Scientist: How does an antibody grip a surface where exposed hydrophobic side chains lie among acidic and polar ones? It must cover the greasy parts without leaving charges stranded.

The target is a multi-ubiquitin domain-containing protein from Actinomycetes: MSSSTAHNDKSNQSPHDHAPKPDQVRIIVNDQPVVLNGPHQTGASIKQAAISQGVPIQPDFVLSEIRPNGHQKVIPDDARVTLKDGDEFWAIPGDDNS

The starting antibody Fv is: VH: QVQLQESGPGLVKPSETLSLTCTVSGGSISSDYHSWGWIRQPPGKGLEWIGSIFFGTFTFYNPSLKSRVTISVDTSKNQFSLKMNSMTAADTAVYYCARLPPSSPFFSSVLQKSKEAYWGQGTLVTVSS VL: QSALTQPPSVSGAPGQRVAISCTGSSADVPVGAAIHWYQQLPRTAPKLLIYGRNNRASGVPDRFSGSQSGTSASLVITGLQPEDEADYFCQSRAPGGGGKVFGTGTKVTVL

Predicted complex (target, then binder):
């Protein structure tokens, strides 16, 4: 990971009474908050959590991590991902007939 | 209707810290699906994003300013604040607080197609001895 | 710091059509990113004009329209009127989680 975000933490989060439970991770999918149980997930499980939490995407959308340097990295359904609070993902329809 | 108002000093001495507060009415800064940001505009120049807070919890900063900027939230007062250290004359600008639209696609029905104000009126901050 | 590229100025006579381009890198306009447009009248705060590529904000006349293809977008004003004389900025994301970037700005002059 070549991102500088993890080592230069400038996050100012609210007081602890809204903090996630100890083993939960809060991420951002399509600019919406998504909570997962534990940091070890897959591309498919991230999308499923987003769907169940009201993000209007479909299981066949292409998930990408939006890295702090602005580069997108595609996350296949079976790829393993270790999540951190505030990790940013976008899910968009796949490109067919382009 | 969401409205934003900046408050803070209009004059700051070089090397000192700028402290500004944005008071939000008509909406909650900790509610889902919105980001709240600070943007500045030097006289006669373009807009520069300083930083934002998402969902009242995640703060993100312009990398060129990150070492000297802190954004914080007071949810009980529905306010978010900017502190910027080590001010210089180059930091003289109008400072705005704003609710910014999402950058991503497929945002839920809470995407604001709103006629509400997205920006405060701005406050001029002059850095001078 | 990055910025989306816009022409510094465009001009037109009343009733004419003007177009403003906005171009960014793939880092500033990742696949799926929407470009927004703001109007800034003299000595006022920017006002959202076009959001999500081509949606007009509340109260914005039909003569304003937006389009986007990949990392490039265009704002078109038809039937140009004197009150359209303003600065126009596009906006997308920038590096950094949740980052935002503005275009360099375009002054529209009504002749």
């Amino acid at each position: 990971m070549s991102s500088s975000t993890a080592h230069n933490d400038k996050s100012n989060q609210s007081p602890h009474d809204h903090a996630p439970k100890p083993d939960q991770v809060r991420i951002i999918v399509n600019d919406q908050p998504v909570v997962l149980n534990g940091p070890h997930q897959t591309g498919a499980s991230i999308k499923q959590a987003a769907i169940s939490q009201g993000v209007p995407i479909q299981p066949d959308f292409v998930l990408s991590e939006i890295r702090p340097n602005g580069h997108q990295k595609v996350i296949p359904d079976d790829a393993r991902v270790t999540l951190k609070d505030g990790d940013e993902f976008w899910a968009i329809p796949g490109d067919d007939n382009s | 209707q969401v409205q934003l108002q900046e408050s803070g000093p209009g004059l700051v001495k070089p090397s000192e810290t700028l402290s500004l507060t944005c008071t939000v009415s008509g909406g909650s800064i900790s509610s889902d699906y919105h980001s709240w940001g600070w943007i500045r505009q030097p006289p006669g120049k373009g807009l520069e994003w300083i930083g934002s807070i998402f969902f009242g919890t995640f703060t993100f900063y312009n990398p060129s300013l990150k070492s000297r900027v802190t954004i914080s939230v007071d949810t009980s007062k529905n306010q978010f604040s900017l502190k910027m250290n080590s001010m210089t004359a180059a930091d003289t600008a109008v400072y705005y607080c704003a609710r910014l639209p999402p950058s991503s696609p497929f945002f839920s029905s809470v995407l604001q197609k709103s006629k509400e104000a997205y920006w405060g009126q701005g406050t001029l901050v002059t850095v001078s001895s | 710091q990055s910025a989306l590229t816009q022409p510094p100025s465009v001009s037109g006579a009343p009733g004419q059509r003007v177009a403003i381009s906005c171009t960014g890198s793939s880092a500033d306009v990742p696949v799926g990113a929407a470009i927004h447009w703001y109007q800034q009248l003299p000595r006022t705060a920017p006002k959202l004009l076009i959001y999500g590529r081509n949606n007009r904000a509340s109260g914005v006349p039909d003569r304003f329209s937006g389009s986007q293809s990949g990392t490039s977008a265009s704002l078109v004003i038809t039937g140009l009127q004197p009150e359209d004389e303003a600065d126009y900025f596009c906006q997308s994301r920038a590096p950094g989680g949740g980052g935002k970037v503005f275009g360099t700005g375009t002054k529209v002059t009504v002749l």

Colleague: The structures and outcomes here are all predictions, with no measured affinity behind them. Numbering runs sequentially along each chain. Antibody residues carry VH or VL, and all others belong to the target. Each design is compared with the reference, the best so far.

Scientist: Take VH p.Tyr61Glu/VL p.Pro30Asn. In CDR-H2, VH Tyr61 rests against Lys10, while in CDR-L1, VL Pro30 meets Gln72 and Trp90.

Colleague: The pair is predicted to be deleterious, and the complex cannot be placed reliably. Both mutations replace a ring with a polar side chain, so lost packing may be the cause, though I cannot say at which position.

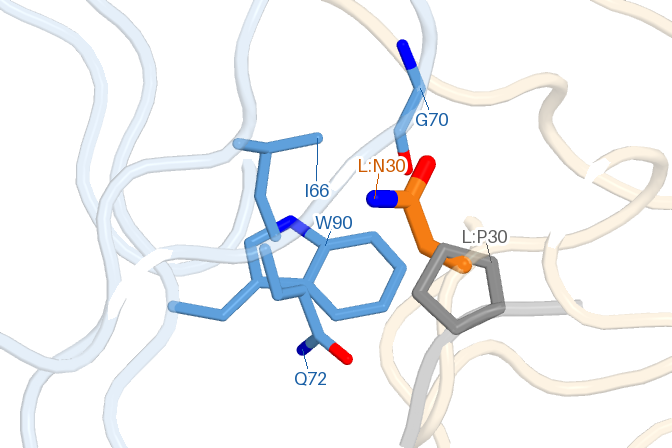
VL p.Pro30Asn on the earlier pose near Gln72 and Trp90, with the old side chain gray, the new one orange and target residues blue. In every panel, a dashed line is a polar contact in that particular model; the discussion ignores those that don't recur across predictions.

Scientist: What about VL p.Gly32Leu/VL p.Gly98Lys? VL Gly32 in CDR-L1 grazes Trp90 and Ile92, and the backbone of VL Gly98 in CDR-L3 hydrogen-bonds to Glu88.

Colleague: The predicted effect is negative, with no dependable binding mode. Lysine beside an acid sounds attractive, but either glycine may provide room or a backbone shape that larger residues cannot.

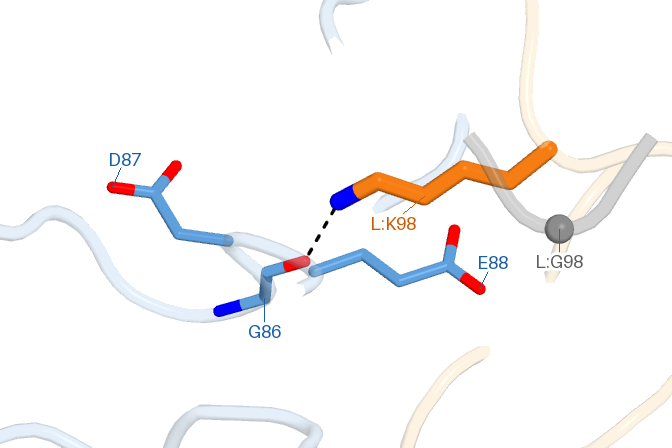
VL p.Gly98Lys with Gly86, Asp87 and Glu88.

Scientist: And VH p.Phe55Tyr? That CDR-H2 ring lies against Ile28, Gln32 and Pro33.

Colleague: This is predicted to be deleterious, leaving the pose uncertain. Only a hydroxyl is added, so I infer that this partly hydrophobic patch lacks room or a partner for it.

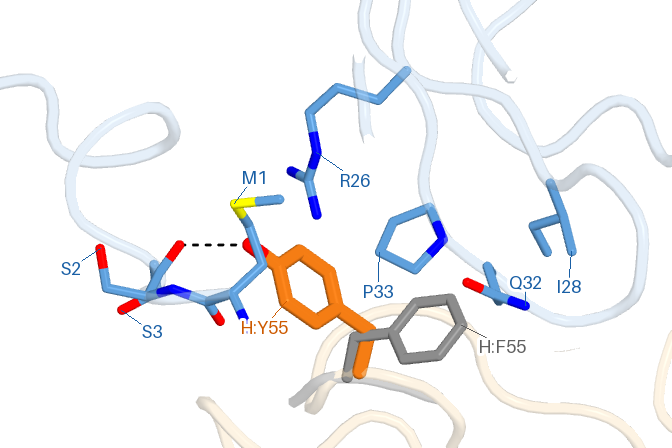
VH p.Phe55Tyr with Ile28, Gln32 and Pro33.

Scientist: Consider VH p.Tyr33Ser/VL p.Pro30Ile. VH Tyr33 in CDR-H1 covers Gln32 and Pro33, and VL Pro30 again meets Gln72 and Trp90.

Colleague: The predicted effect is positive, and this becomes the reference. The pose shifts: VH Ser33 just brushes Asp31 and Pro33, while VL Ile30 lies against Trp90. VH Ser103 loses Trp90, and VL Ala27 loses Gly70. Isoleucine plausibly suits the indole better than asparagine does, and serine may relieve crowding, but neither mutation is isolated.

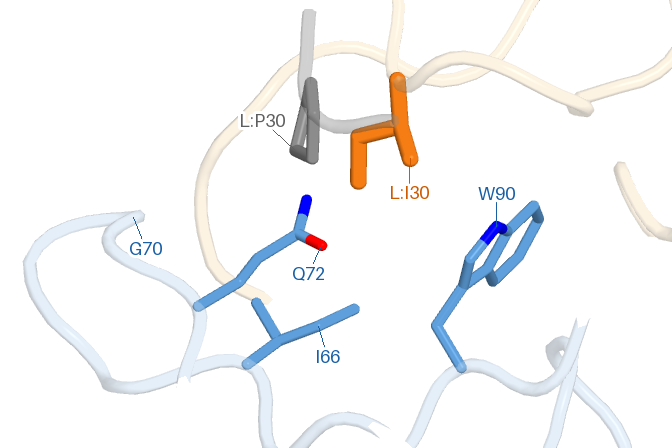
VL p.Pro30Ile with Ile66, Gly70, Gln72 and Trp90.

Scientist: How does VH p.Ser103Lys/VL p.Val31Ala fare? VH Ser103 in CDR-H3 makes a backbone hydrogen bond to Asp31, and VL Val31 in CDR-L1 now skims Trp90.

Colleague: It is predicted to be strongly deleterious, and no credible pose emerges. A long lysine may disrupt the loop's approach to Asp31, or alanine may leave CDR-L1 less well supported.

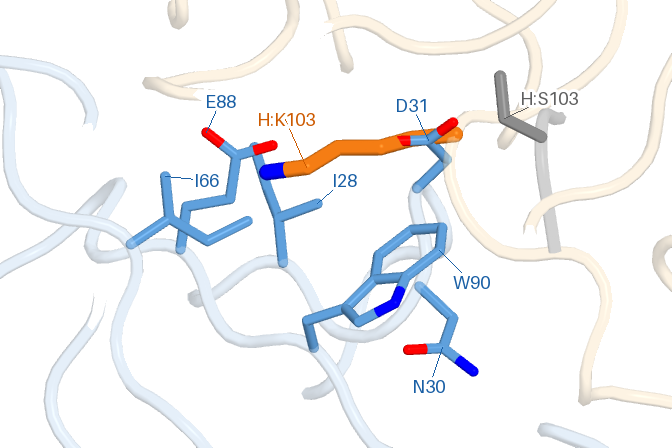
VH p.Ser103Lys on the earlier pose near Asp31, Glu88 and Trp90.

Scientist: What does VL p.Arg93Leu do? This CDR-L3 arginine forms a salt bridge with Glu88.

Colleague: Its predicted effect is strongly negative, with the antibody's placement unresolved. Leucine offers a carboxylate neither charge nor hydrogen bonds, so the salt bridge is probably an anchor.

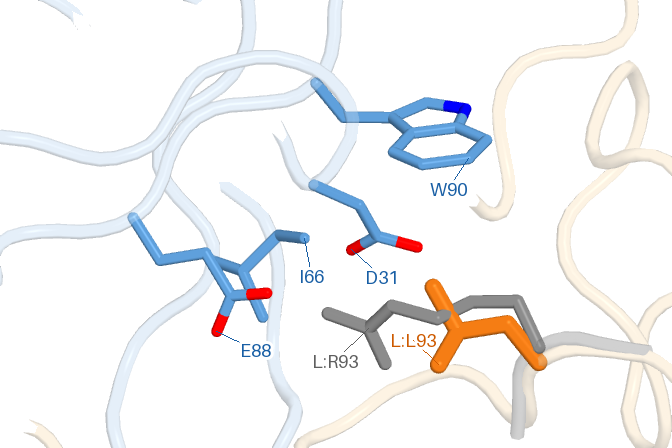
VL p.Arg93Leu on the earlier pose near Glu88 and Trp90.

Scientist: Then VH p.Phe106Ala, in CDR-H3? In this reference the ring has no persistent target contact.

Colleague: That is predicted to be neutral, so the reference stays. Alanine makes no lasting contact either. The pose adjusts, bringing VH Ser33 to Gln32, VH Ser104 to Trp90 and VL Ile30 to Gln72. The ring apparently contributes little in this setting.

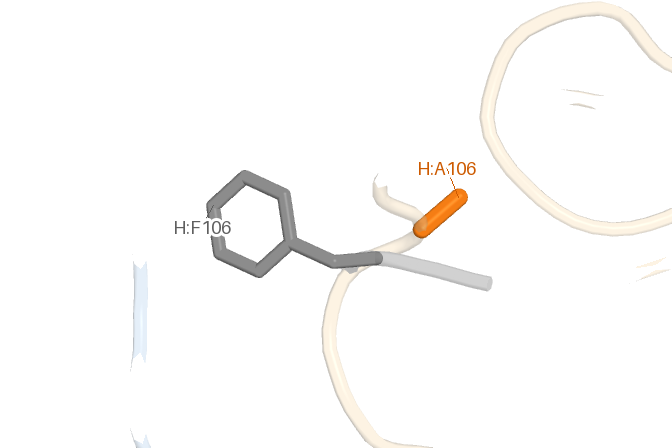
VH p.Phe106Ala with the old binder laid onto the new pose and no target residue near enough to draw.

Scientist: Take VH p.Leu111Ile/VL p.Gly97Leu. VH Leu111 in CDR-H3 has no steady partner, and VL Gly97 in CDR-L3 only grazes Pro68 and Glu88.

Colleague: Together they are predicted to be beneficial, giving a new reference. In a shifted pose, VH Ile111 reaches Pro56, VL Leu97 leans on Pro68 and VH Ser104 meets Trp90. Proline rings offer nonpolar surface, so covering them may explain the gain, though the credit cannot be divided.

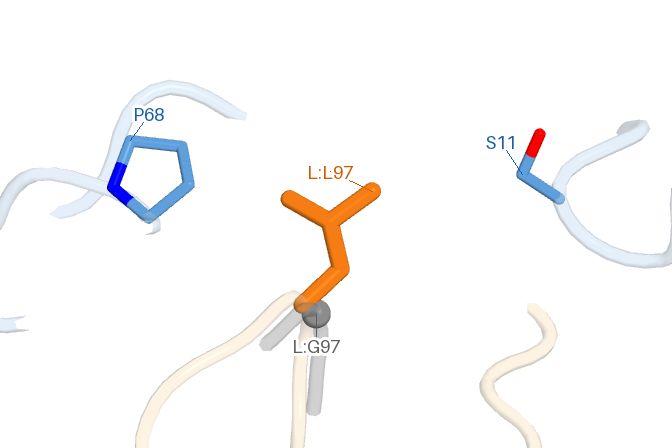
VL p.Gly97Leu near Ser11 and Pro68, with the old binder laid onto the new pose.

Scientist: What of VH p.Lys115Tyr/VL p.Ala33Leu? VH Lys115 in CDR-H3 brushes Gln32, and VL Ala33 in CDR-L1 sits against Trp90.

Colleague: The predicted effect is strongly negative. The antibody binds in a different pose, where VH Tyr115 has no stable contact and VL Leu33 merely skims Gly70. Leucine may be too bulky beside Trp90, although the tyrosine could also be responsible.

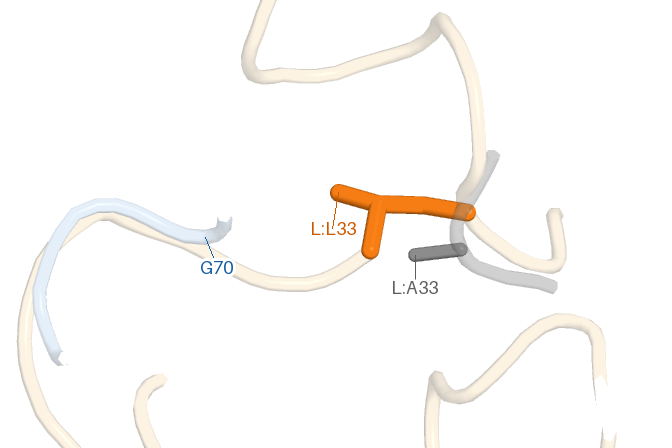
VL p.Ala33Leu near Gly70, with the old binder laid onto the new pose.

Scientist: And VL p.Leu97Val, shortening the side chain against Pro68?

Colleague: The prediction is neutral, and leucine stays. VL Val97 still contacts Pro68. As the pose moves, VL Ile30 gains Gln72 and VH Ile111 loses Pro56. Either aliphatic residue seems adequate for this proline, and the VH Ile111 contact looks dispensable.

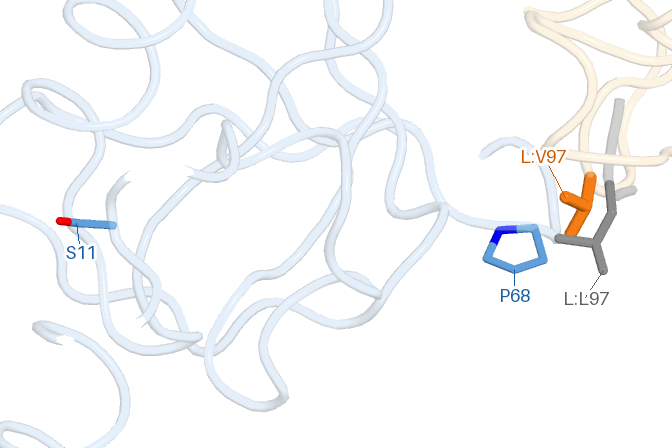
VL p.Leu97Val with Ser11 and Pro68.

Scientist: Consider VL p.Gly32Gln/VL p.Gly96Asn. VL Gly32 lightly touches Trp90, and VL Gly96 in CDR-L3 shares a backbone-to-backbone hydrogen bond with Pro68.

Colleague: This pair is predicted to be strongly deleterious, with no trustworthy pose. Both designs that enlarge VL Gly32 lose ground, which hints at tight space. Each also replaces a hydrogen-bonding CDR-L3 glycine, however, and that could equally explain it.

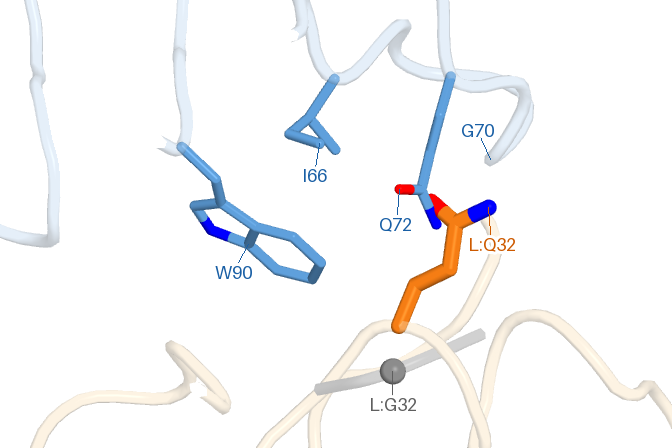
VL p.Gly32Gln on the earlier pose near Ile66, Gly70, Gln72 and Trp90.

Scientist: How about VH p.Thr57Arg/VH p.Phe58Tyr in CDR-H2? VH Thr57 grazes Asp17 and Arg26, while VH Phe58 lies over Ile28 and Gly86.

Colleague: The predicted effect is negative. VH Tyr58 keeps those neighbors, adds Arg26 and hydrogen-bonds to Asp85, but VH Arg57 presses against the like-charged Arg26. The pose shifts, with VH Ser103 gaining Trp90 and VL Ile30 gaining Gln72. VH Pro102 and the VH Ser104 backbone both lose Asp31, and VH Ile111 loses Pro56. Repulsion and the loosened hold on Asp31 probably outweigh the new bond.

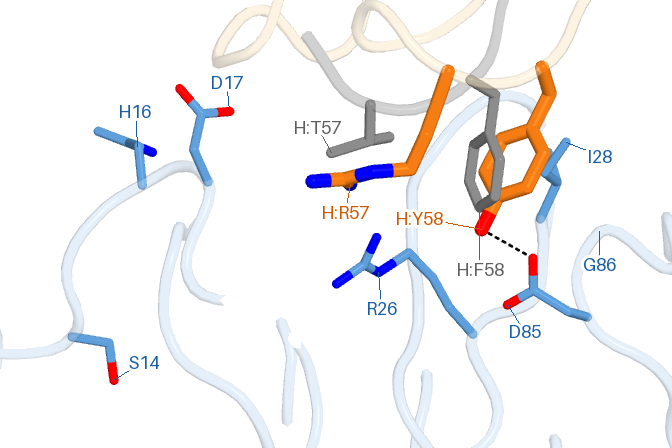
VH p.Thr57Arg/VH p.Phe58Tyr with Asp17, Arg26, Ile28, Asp85 and Gly86.

Scientist: What happens with VL p.Arg93Asn, putting a polar residue in place of the salt bridge to Glu88?

Colleague: It is predicted to be strongly deleterious. VL Asn93 settles against Trp90 instead. In the shifted pose VH Phe55 gains packing and a backbone hydrogen bond with Arg26, but VH Ser104 loses Asp31 and Trp90, and VH Pro105 loses Ile92. Since neither leucine nor asparagine substitutes, arginine's charge and reach probably matter.

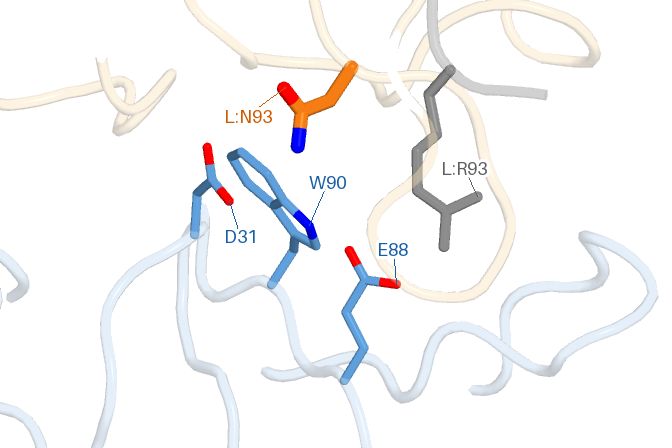
VL p.Arg93Asn with Asp31, Glu88 and Trp90.

Scientist: Take VH p.Ser33Asn/VH p.Ser108Glu. VH Ser33 now contacts Gln32, and VH Ser108 in CDR-H3 contacts Pro56.

Colleague: Here the predicted effect is neutral, so neither is kept. VH Asn33 brushes Asp31, and VH Glu108 finds no regular partner. The pose moves, VL Ile30 gains Gln72, VH Phe54 loses Asp31 and VH Ile111 loses Pro56. Both serines appear replaceable, unless opposing effects cancel.

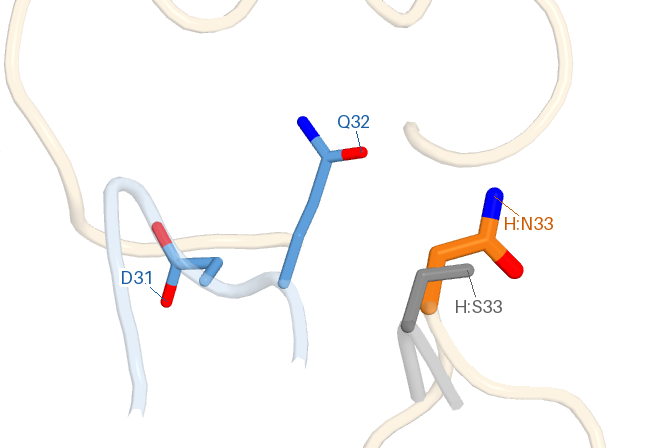
VH p.Ser33Asn with Asp31 and Gln32.

Scientist: And VH p.Gly56Tyr/VH p.Pro105Asn? VH Gly56 in CDR-H2 skims Ser14 and His16, while VH Pro105 in CDR-H3 nestles against Trp90 and Ile92.

Colleague: The combination is predicted to be deleterious. VH Tyr56 only grazes His18, and VH Asn105 has no lasting contact. With the pose displaced, VH Phe106 loses Phe61 and VH Ile111 loses Pro56. Proline likely supplies both hydrophobic surface and loop rigidity, though the glycine mutation may contribute.

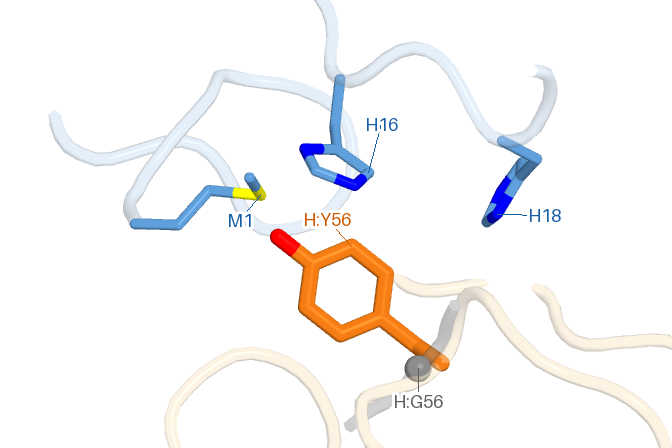
VH p.Gly56Tyr near His16 and His18, with the old binder laid onto the new pose.

Scientist: What about VL p.Pro95Thr? This CDR-L3 proline makes only glancing contact with Pro68, Asn69 and Gly70.

Colleague: The predicted effect is positive, making this the reference. The pose shifts and VL Thr95 rests against Asn69. Removing proline's backbone constraint may let the loop fit more closely, and threonine suits a polar neighbor.

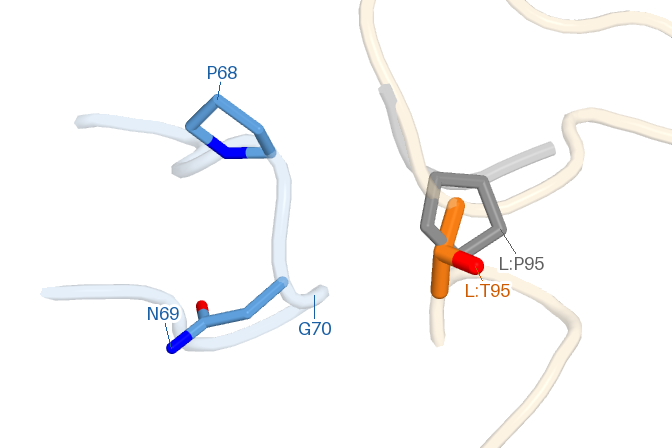
VL p.Pro95Thr with Pro68, Asn69 and Gly70.

Scientist: Which design is best overall?

Colleague: That one, carrying VH p.Tyr33Ser/VH p.Leu111Ile/VL p.Pro30Ile/VL p.Pro95Thr/VL p.Gly97Leu. It is predicted to be far better than the start, with a confidently modelled interface.

Its sequences are: VH: QVQLQESGPGLVKPSETLSLTCTVSGGSISSDSHSWGWIRQPPGKGLEWIGSIFFGTFTFYNPSLKSRVTISVDTSKNQFSLKMNSMTAADTAVYYCARLPPSSPFFSSVIQKSKEAYWGQGTLVTVSS VL: QSALTQPPSVSGAPGQRVAISCTGSSADVIVGAAIHWYQQLPRTAPKLLIYGRNNRASGVPDRFSGSQSGTSASLVITGLQPEDEADYFCQSRATGLGGKVFGTGTKVTVL

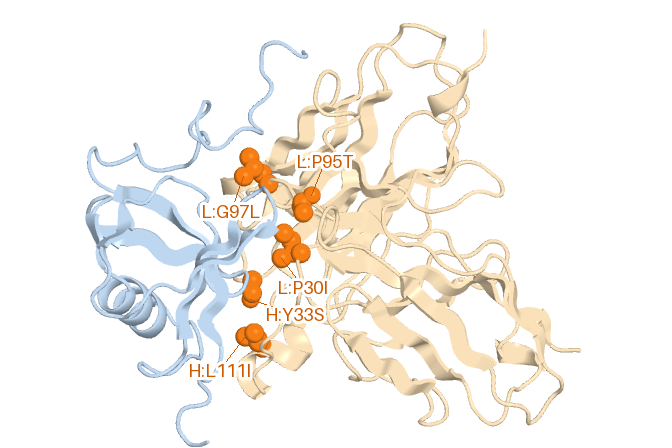
The whole final complex, with the target pale blue, the binder pale orange and side chains that differ from the start as orange spheres.

Scientist: So what does this target want from a binder?

Colleague: The predictions favor arginine at VL 93 to pair with Glu88, and compact nonpolar residues around Trp90: VL Ile30, VL Ala33 and VH Pro105. They favor VH Phe54, VH Phe55 and VH Phe58 over the patch around Ile28 and Pro33, with VH Ser103 and VH Ser104 hydrogen-bonding to Asp31. Around Pro68 and Asn69, they favor threonine at VL 95, the backbone bond of VL Gly96, and leucine or valine at VL 97.

They argue most directly against removing the salt bridge or adding a hydroxyl to VH Phe55. On the weaker evidence of paired mutations, they also disfavor positive charge beside Arg26, bulk at VL 32 or VL 33, replacing VL Gly96 or VL Gly98, and polar residues in place of the nonpolar ones covering Trp90.